The target was the bacterial UPF0303 protein TM49_10840.

Target sequence: MSEIEEREQKVADEQSRLVFSRFDEEDAWDLGQRLVARALAHGAPVVINIRTPNRTLFHSALPGSAPDNDVWARRKSNVVFHFHRSSYAVELEHRRKGRTIGPELGLDLKDYADHGGSFPVRIKDVGVVAAITVSGLASADDHGLIVAVLESYLDP

Starting nanobody, numbered sequentially along its chain: EVQLVESGGGLVQPGGSLRLSCAASGFTFRFAEMSWVRQAPGKGLEWVATIYSFLPEIDYVDSVKGRFTISRDNAKKSLYLQMNSLRAEDTAVYYCAKIGTDDSSGGLSYRGQGTLVTVSS

Structure prediction before any mutation:
């Protein structure tokens, strides 16, 4: 199994395990605070966003981040809402297949980014209702920060 | 701008040890996800190990688990690979790699020129 395939399988396992029974504004606020605390403890210069397609539930721009990170956070979360998969899963699949965001997929690069760092909030038997996004580190670190917090929060 | 310079390779007998180093410049090292990859003669690139910038976990390819240790020194902007219990199949050019941030896809955004490790009787 190639490195990419091993990472794809790890992310697929994460997506199937880290599933919510419920998710509301209180969960988003609590998760957002946990993400901020973890990022600040390591000095990470990131933007953290939690949103539904229509609403921002949490947004924080940490010291050292830039407006470009806000743009990337939205572009990464658009991938979650489009594919119902983490943006890292999509990135890894696209790297393996030699695929890119573009006209072939009917997607505009200004609105979509197939880079890790956005993770679906999936409610069991409902589907994807929100996205949790970190922007500012490499794809695996952005993604891993979210997963590390979710592992603790959900304790599956 | 990004520069990665590997060193520490050489000829070693099976069962021996080597320590590879990678000197980095041109980016904020402490925020970078770093990897070692290798290319055996006539083969493609094989991922060896990854050390993250803020996460405590370290990932290794199965064939090197328990024998190789990746580490970093952020103050010296250096990445290391301690290779113990070397085997003939570890013979390869070893590359230090920096994974790009949000504008990167395809995994290995930057790598150095490599350092040759030969494991031979």
């Amino acid at each position: 199994m190639s490195e990419i395939e091993e990472r794809e399988q790890k992310v697929a396992d994460e997506q199937s395990r880290l599933v919510f029974s419920r998710f509301d504004e209180e969960d988003a606020w609590d998760l957002g605070q946990r993400l901020v605390a973890r990022a600040l403890a390591h000095g990470a210069p990131v933007v953290i966003n939690i949103r539904t397609p229509n609403r921002t539930l949490f947004h924080s721009a940490l010291p050292g981040s830039a407006p470009d990170n806000d743009v990337w956070a939205r572009r990464k979360s658009n991938v979650v809402f489009h594919f119902h998969r983490s943006s890292y899963a999509v990135e890894l699949e696209h790297r393996r297949k030699g695929r890119t965001i573009g006209p072939e997929l009917g997607l505009d690069l200004k609105d979509y980014a197939d880079h890790g760092g956005s993770f679906p909030v999936r409610i069991k038997d409902v589907g994807v209702v929100a996205a949790i996004t970190v922007s500012g580190l490499a794809s695996a670190d952005d993604h891993g920060l979210i997963v590390a917090v979710l592992e603790s929060y959900l304790d599956p | 701008e990004v520069q990665l310079v590997e060193s520490g390779g050489g000829l070693v007998q099976p069962g021996g040890s080597l320590r590879l180093s990678c000197a980095a410049s041109g980016f904020t090292f402490r925020f970078a996800e770093m990897s070692w990859v290798r290319q055996a003669p006539g083969k493609g690139l094989e991922w060896v190990a990854t050390i993250y910038s803020f996460l405590p976990e370290i990932d290794y390819v199965d064939s090197v688990k328990g024998r190789f240790t990746i580490s970093r020194d952020n103050a010296k902007k250096s990445l290391y690979l301690q290779m113990n219990s070397l085997r003939a199949e570890d013979t390869a050019v070893y590359y230090c790699a920096k994974i790009g941030t949000d504008d990167s896809s395809g995994g290995l955004s930057y790598r150095g020129q490599g350092t040759l490790v030969t494991v031979s009787s």

Nothing was measured at the bench; all structures and effects on binding are a model's predictions.

## Mutant 1: position 33

Changing glutamate 33 to phenylalanine in CDR1 was predicted to impair binding. Glu33 had rested against target Ala138, near the like charge of target Asp141. Although the edit removed that charge pairing, the mutant could not be placed reliably on the target, so contacts offered no explanation. The starting design remained the incumbent.

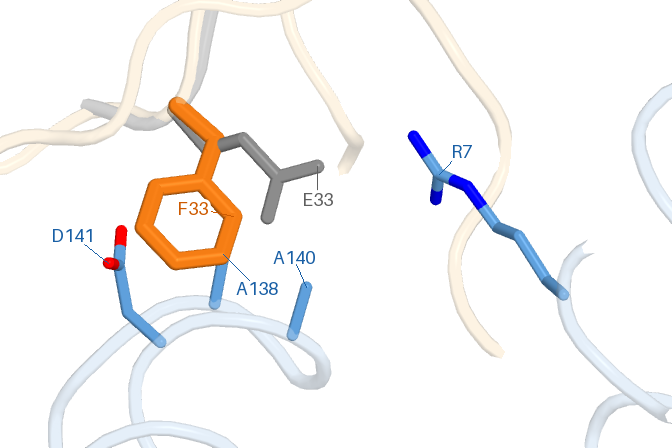
Glutamate 33 to phenylalanine, overlaid on the earlier pose, with the old side chain gray, the new one orange, and target Arg7, Ala138, Ala140 and Asp141 blue. Dashes in these pictures mark polar contacts in a single prediction; the text follows the consensus of the predictions, so the two can differ.

## Mutant 2: position 106

The CDR3 edit glycine 106 to histidine left predicted binding about the same. Glycine had made no stable contact, and histidine only grazed target His115, while binder Ile99 lost contact with target Ala138. The edit was not kept.

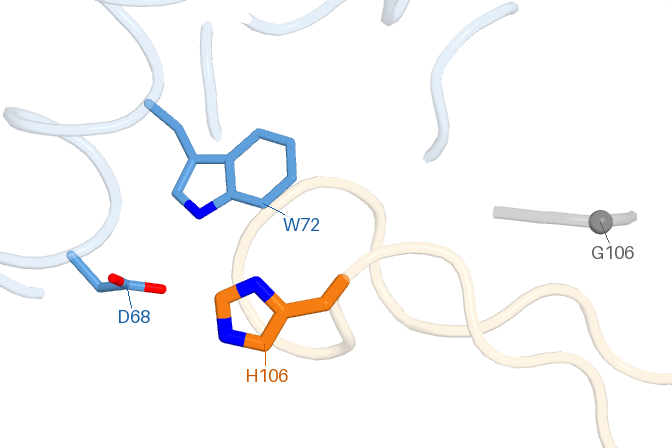
Glycine 106 to histidine, with the old binder overlaid on the new pose, near target Asp68 and Trp72.

## Mutant 3: positions 57 and 104

Together, glutamate 57 to leucine in CDR2 and serine 104 to glycine in CDR3 were predicted to impair binding. Glu57 had formed a salt bridge with target Lys10, whereas Ser104 had only brushed target His115. Leucine cannot make that bridge, a plausible cause, but the mutant's pose was uncertain and neither edit was tried alone. Both were dropped.

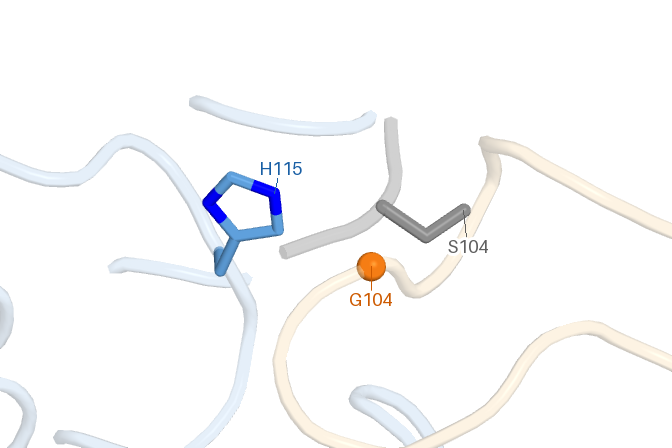
Serine 104 to glycine beside target His115.

## Mutant 4: positions 54 and 103

Pairing phenylalanine 54 to leucine in CDR2 with aspartate 103 to serine in CDR3 was predicted to improve binding. Leu54 kept the contacts with target His42 and Leu137, exchanged target Ala44 for Leu145, and hydrogen-bonded through its backbone to target Asp141. Asp103 had skimmed target Trp72; Ser103 also lightly touched target Asp68 and Asn69. Binder Asp102 gained a backbone-to-backbone hydrogen bond with target Leu137.

Removing a negative charge near target Asp68 may have helped, but the two edits could not be separated. This mutant became the incumbent.

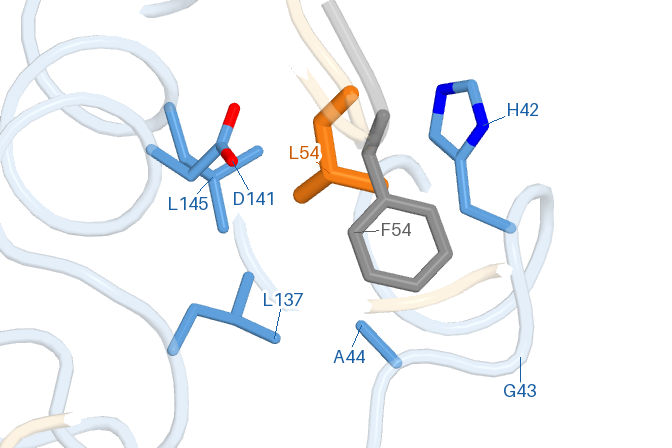
Phenylalanine 54 to leucine among target His42, Ala44, Leu137, Asp141 and Leu145.

## Mutant 5: position 30

With arginine 30 to lysine in CDR1, predicted binding was essentially unchanged. Arg30 had hydrogen-bonded to the backbone of target His42, while lysine kept the charge but found no lasting partner. That bond therefore seemed to contribute little. The incumbent kept its arginine.

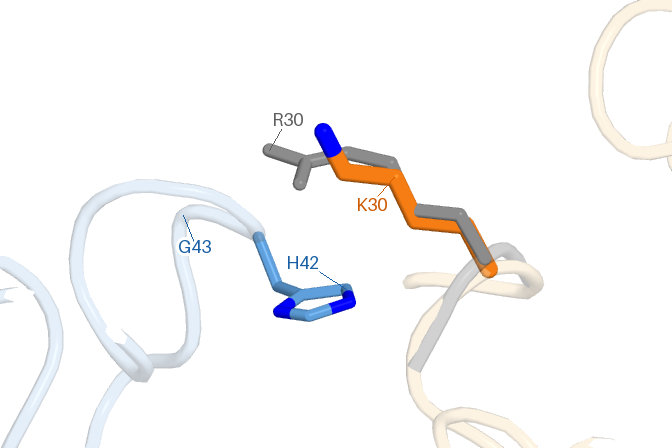
Arginine 30 to lysine near target His42 and Gly43.

## Mutant 6: position 31

Changing phenylalanine 31 to leucine in CDR1 was predicted to improve binding. The ring had lain against target Gly43, Ala44, Pro45 and Leu137, and leucine retained only the last two. Binder Leu54 and Leu55 gained packing against target Asp141 and Ala140, respectively, while binder Ser53 lost a hydrogen bond to that aspartate. The smaller hydrophobic side chain may have let CDR2 settle more closely. Leu31 was carried forward.

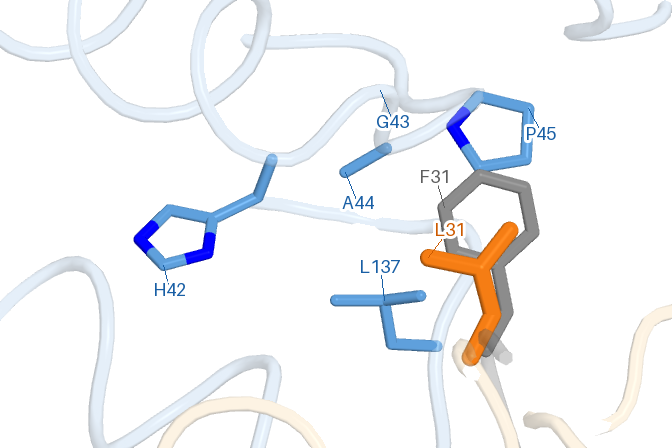
Phenylalanine 31 to leucine beside target His42, Gly43, Ala44, Pro45 and Leu137.

## Mutant 7: position 102

Aspartate 102 to tyrosine, in CDR3, was predicted to impair binding severely. Asp102 had made a salt bridge with target Lys76 and hydrogen bonds to target Ser135 and the backbone of Gly136 and Leu137. Tyrosine still lay against target Trp72 and reached His115 and Ser139, but made none of those polar bonds. They apparently outweighed any repulsion between binder Asp102 and nearby target Asp142. The incumbent stayed.

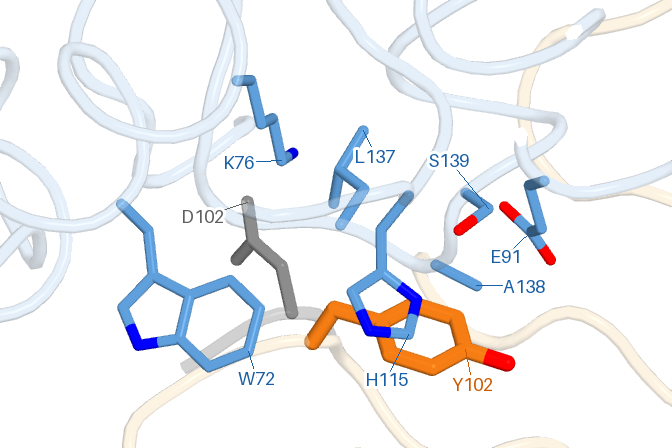
Aspartate 102 to tyrosine among target Trp72, Lys76, His115, Leu137 and Ser139.

## Mutant 8: positions 30 and 101

A mutant combining arginine 30 to threonine in CDR1 with threonine 101 to valine in CDR3 was predicted to impair binding. Thr30 lost the bond to target His42, while Val101 touched target Gly136 and Leu137 as threonine had. Among other shifts, binder Asp102 lost its backbone bond to target Leu137 and its packing against Ser135.

Since Lys30 had given up the His42 bond without evident cost, a disturbed CDR3 was a reasonable but unproven explanation. Neither edit was kept.

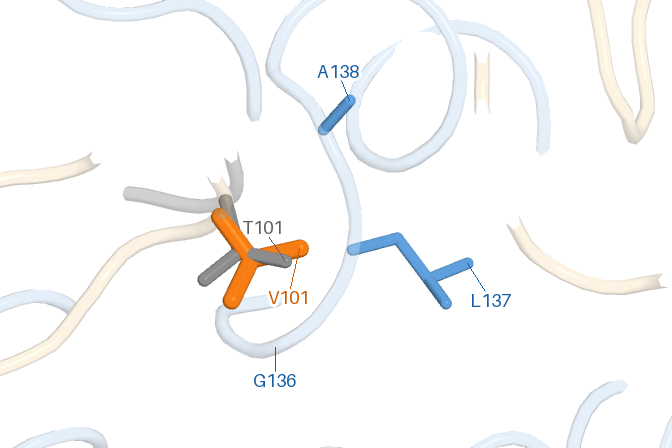
Threonine 101 to valine beside target Gly136, Leu137 and Ala138.

## Mutant 9: position 52

In CDR2, tyrosine 52 to histidine was predicted to impair binding. Histidine preserved a hydrogen bond to target Arg7 but no longer lay against target Ala140, and binder Leu55 lost a backbone bond to target Asp141. The larger ring probably helped seat the loop on this helix, and Tyr52 was retained.

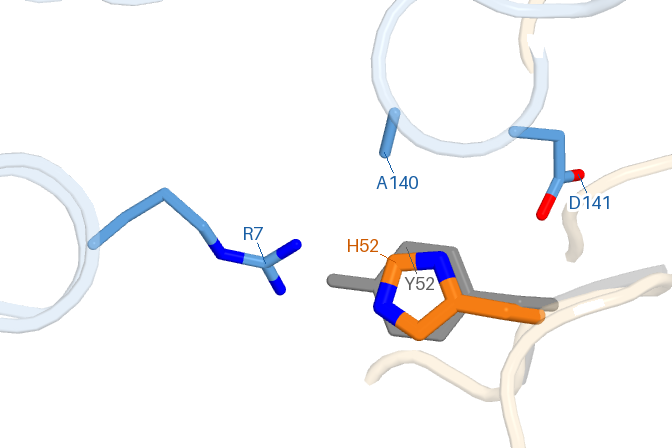
Tyrosine 52 to histidine near target Arg7, Ala140 and Asp141.

## Mutant 10: positions 54 and 109

Leucine 54 to phenylalanine in CDR2, made with serine 109 to aspartate in CDR3, was predicted to improve binding. Phe54 kept leucine's contacts with target His42, Leu137 and Asp141 and extended to Gly144 and Leu145. Neither residue at binder position 109 made a stable contact. Binder Leu31 shifted from target Pro45 to Ala44, and binder Ser104 hydrogen-bonded to target Asp68 as neighbouring Ser103 lost contacts.

Broader packing by the ring may have contributed, but neither edit was isolated, and the reverse change at 54 had also been part of a favorable pair. Both edits entered the incumbent.

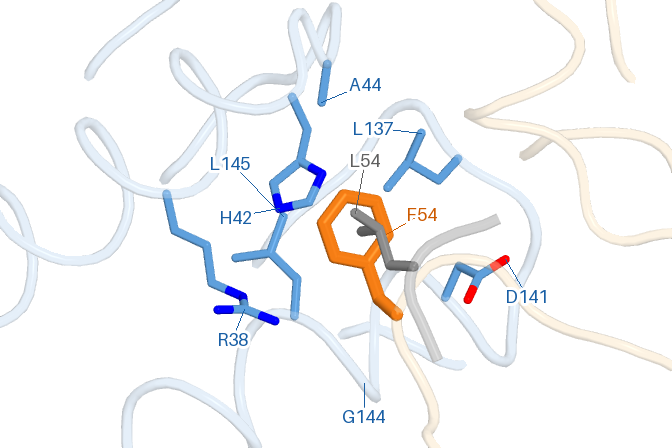
Leucine 54 to phenylalanine among target His42, Leu137, Asp141, Gly144 and Leu145.

## Mutant 11: positions 31 and 54

Combining leucine 31 to phenylalanine with phenylalanine 54 to leucine was predicted to impair binding greatly. Leu31 had touched target His42 and Ala44, whereas Phe31 spread over target Gly43, Ala44, Pro45 and Leu137. Leu54 fell short of target Gly144 and Leu145. The ring thus seemed better placed at 54 than at 31, consistent with mutant 6, though each edit's share was unknown. The incumbent was unchanged.

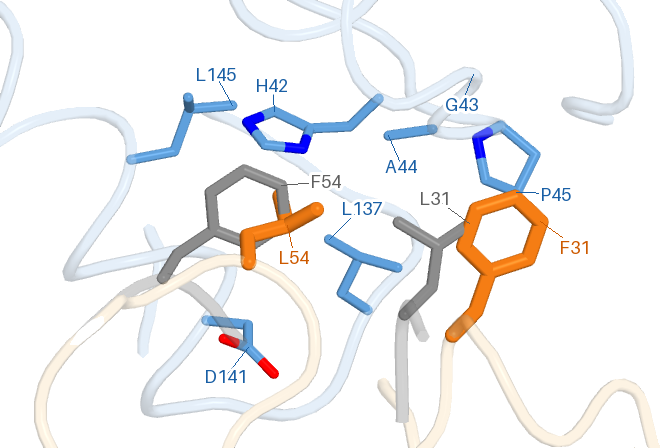
Leucine 31 to phenylalanine and phenylalanine 54 to leucine, with target His42, Gly43, Ala44, Pro45, Leu137, Asp141 and Leu145.

## Mutant 12: positions 53 and 102

Serine 53 to histidine in CDR2 and aspartate 102 to isoleucine in CDR3 were jointly predicted to impair binding. His53 kept the backbone bond to target Asp141 and added packing and a hydrogen bond with target His42. Ile102 touched target Trp72 and His115 but lost aspartate's salt bridge and hydrogen bonds. That loss was the likelier cause, with the histidine's own effect unresolved. Both edits were discarded.

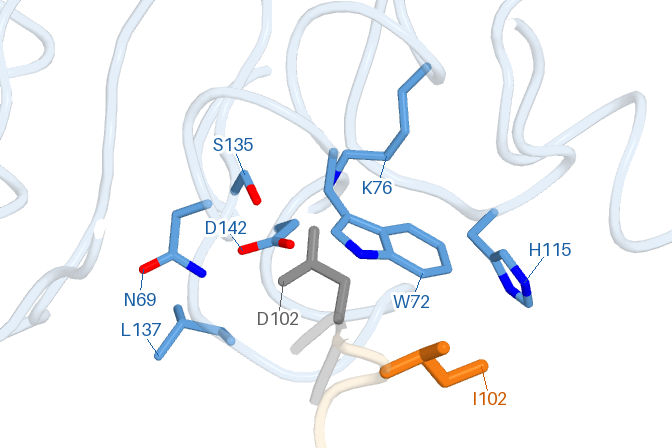
Aspartate 102 to isoleucine among target Trp72, Lys76, His115, Ser135 and Leu137.

## Mutant 13: position 105

The CDR3 edit serine 105 to glycine was predicted to improve binding. Serine had no lasting target partner, glycine merely brushed target His115, and binder Ser104 lost its hydrogen bonds to target Asp68. These contacts did not explain the gain, although glycine may have allowed a more favorable loop shape. This mutant became the incumbent.

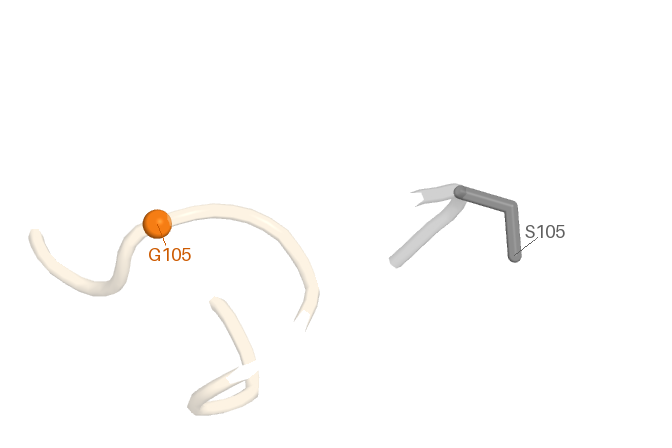
Serine 105 to glycine, with the old binder overlaid on the new pose and no target residue close enough to draw.

## Mutant 14: position 105

Changing glycine 105 to methionine was predicted to impair binding. The light touch on target His115 disappeared, and binder Asp62 came near the like charge of target Glu6. With glycine ranking above both serine and methionine, backbone freedom or small size probably mattered here. Gly105 stayed.

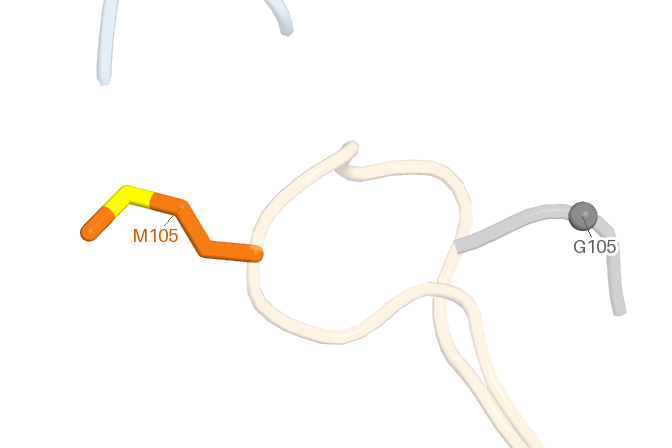
Glycine 105 to methionine, with the old binder overlaid on the new pose and no target residue in drawing range.

## Mutant 15: position 102

Aspartate 102 to methionine was predicted to impair binding sharply. Like tyrosine and isoleucine, methionine lay against target Trp72 and His115 without replacing the bonds to target Lys76, Ser135, Gly136 and Leu137. Farther away, binder Glu57 lost a salt bridge to target Arg7, and binder Trp47 lost contact with target Glu3. Even a flexible hydrophobic side chain seemed a poor substitute for the carboxylate, and Asp102 was kept.

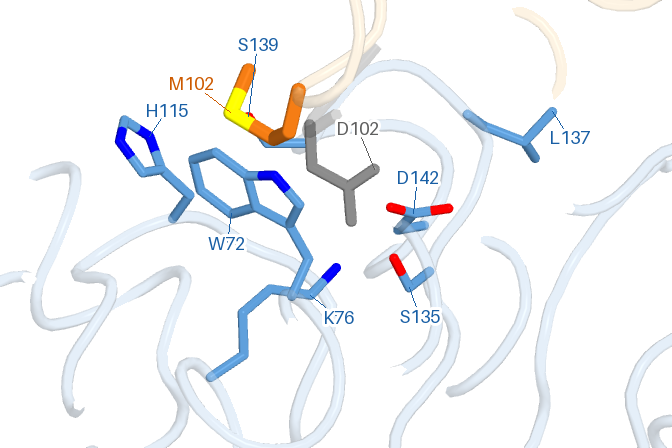
Aspartate 102 to methionine among target Trp72, Lys76, His115, Ser135 and Leu137.

## What the predictions favored

Mutant 13 was the best design overall, with predicted binding far better than the start. It carried phenylalanine 31 to leucine, aspartate 103 to serine, serine 105 to glycine and serine 109 to aspartate, with position 54 back at phenylalanine.

Final sequence: EVQLVESGGGLVQPGGSLRLSCAASGFTFRLAEMSWVRQAPGKGLEWVATIYSFLPEIDYVDSVKGRFTISRDNAKKSLYLQMNSLRAEDTAVYYCAKIGTDSSGGGLDYRGQGTLVTVSS

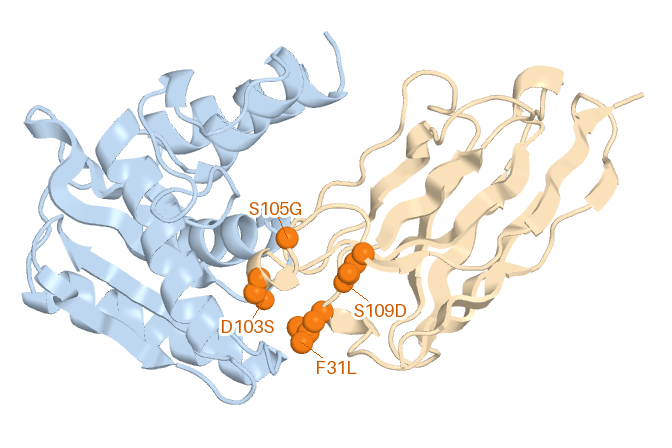
The whole final complex, with the target pale blue, the binder pale orange and side chains that differ from the start as orange spheres.

The predictions most clearly favored aspartate at binder position 102, where a short acidic side chain could engage target Lys76, Ser135 and the adjoining backbone. They favored leucine over phenylalanine at 31, beside target His42 and Ala44, and tyrosine over histidine at 52, against target Ala140. Phenylalanine at 54 reached target Gly144 and Leu145, although its support, like that for binder Ser103 and Asp109, came only from paired edits. In the best model, binder Glu57, Asp59 and Lys65 complemented the charges on the target helix bearing Glu6, Arg7 and Lys10. Glycine was preferred at binder position 105 despite scarcely meeting the target.

The predictions argued against hydrophobic or aromatic replacements at 102, phenylalanine at 33, methionine at 105 and, less certainly, removing the negative charge at 57.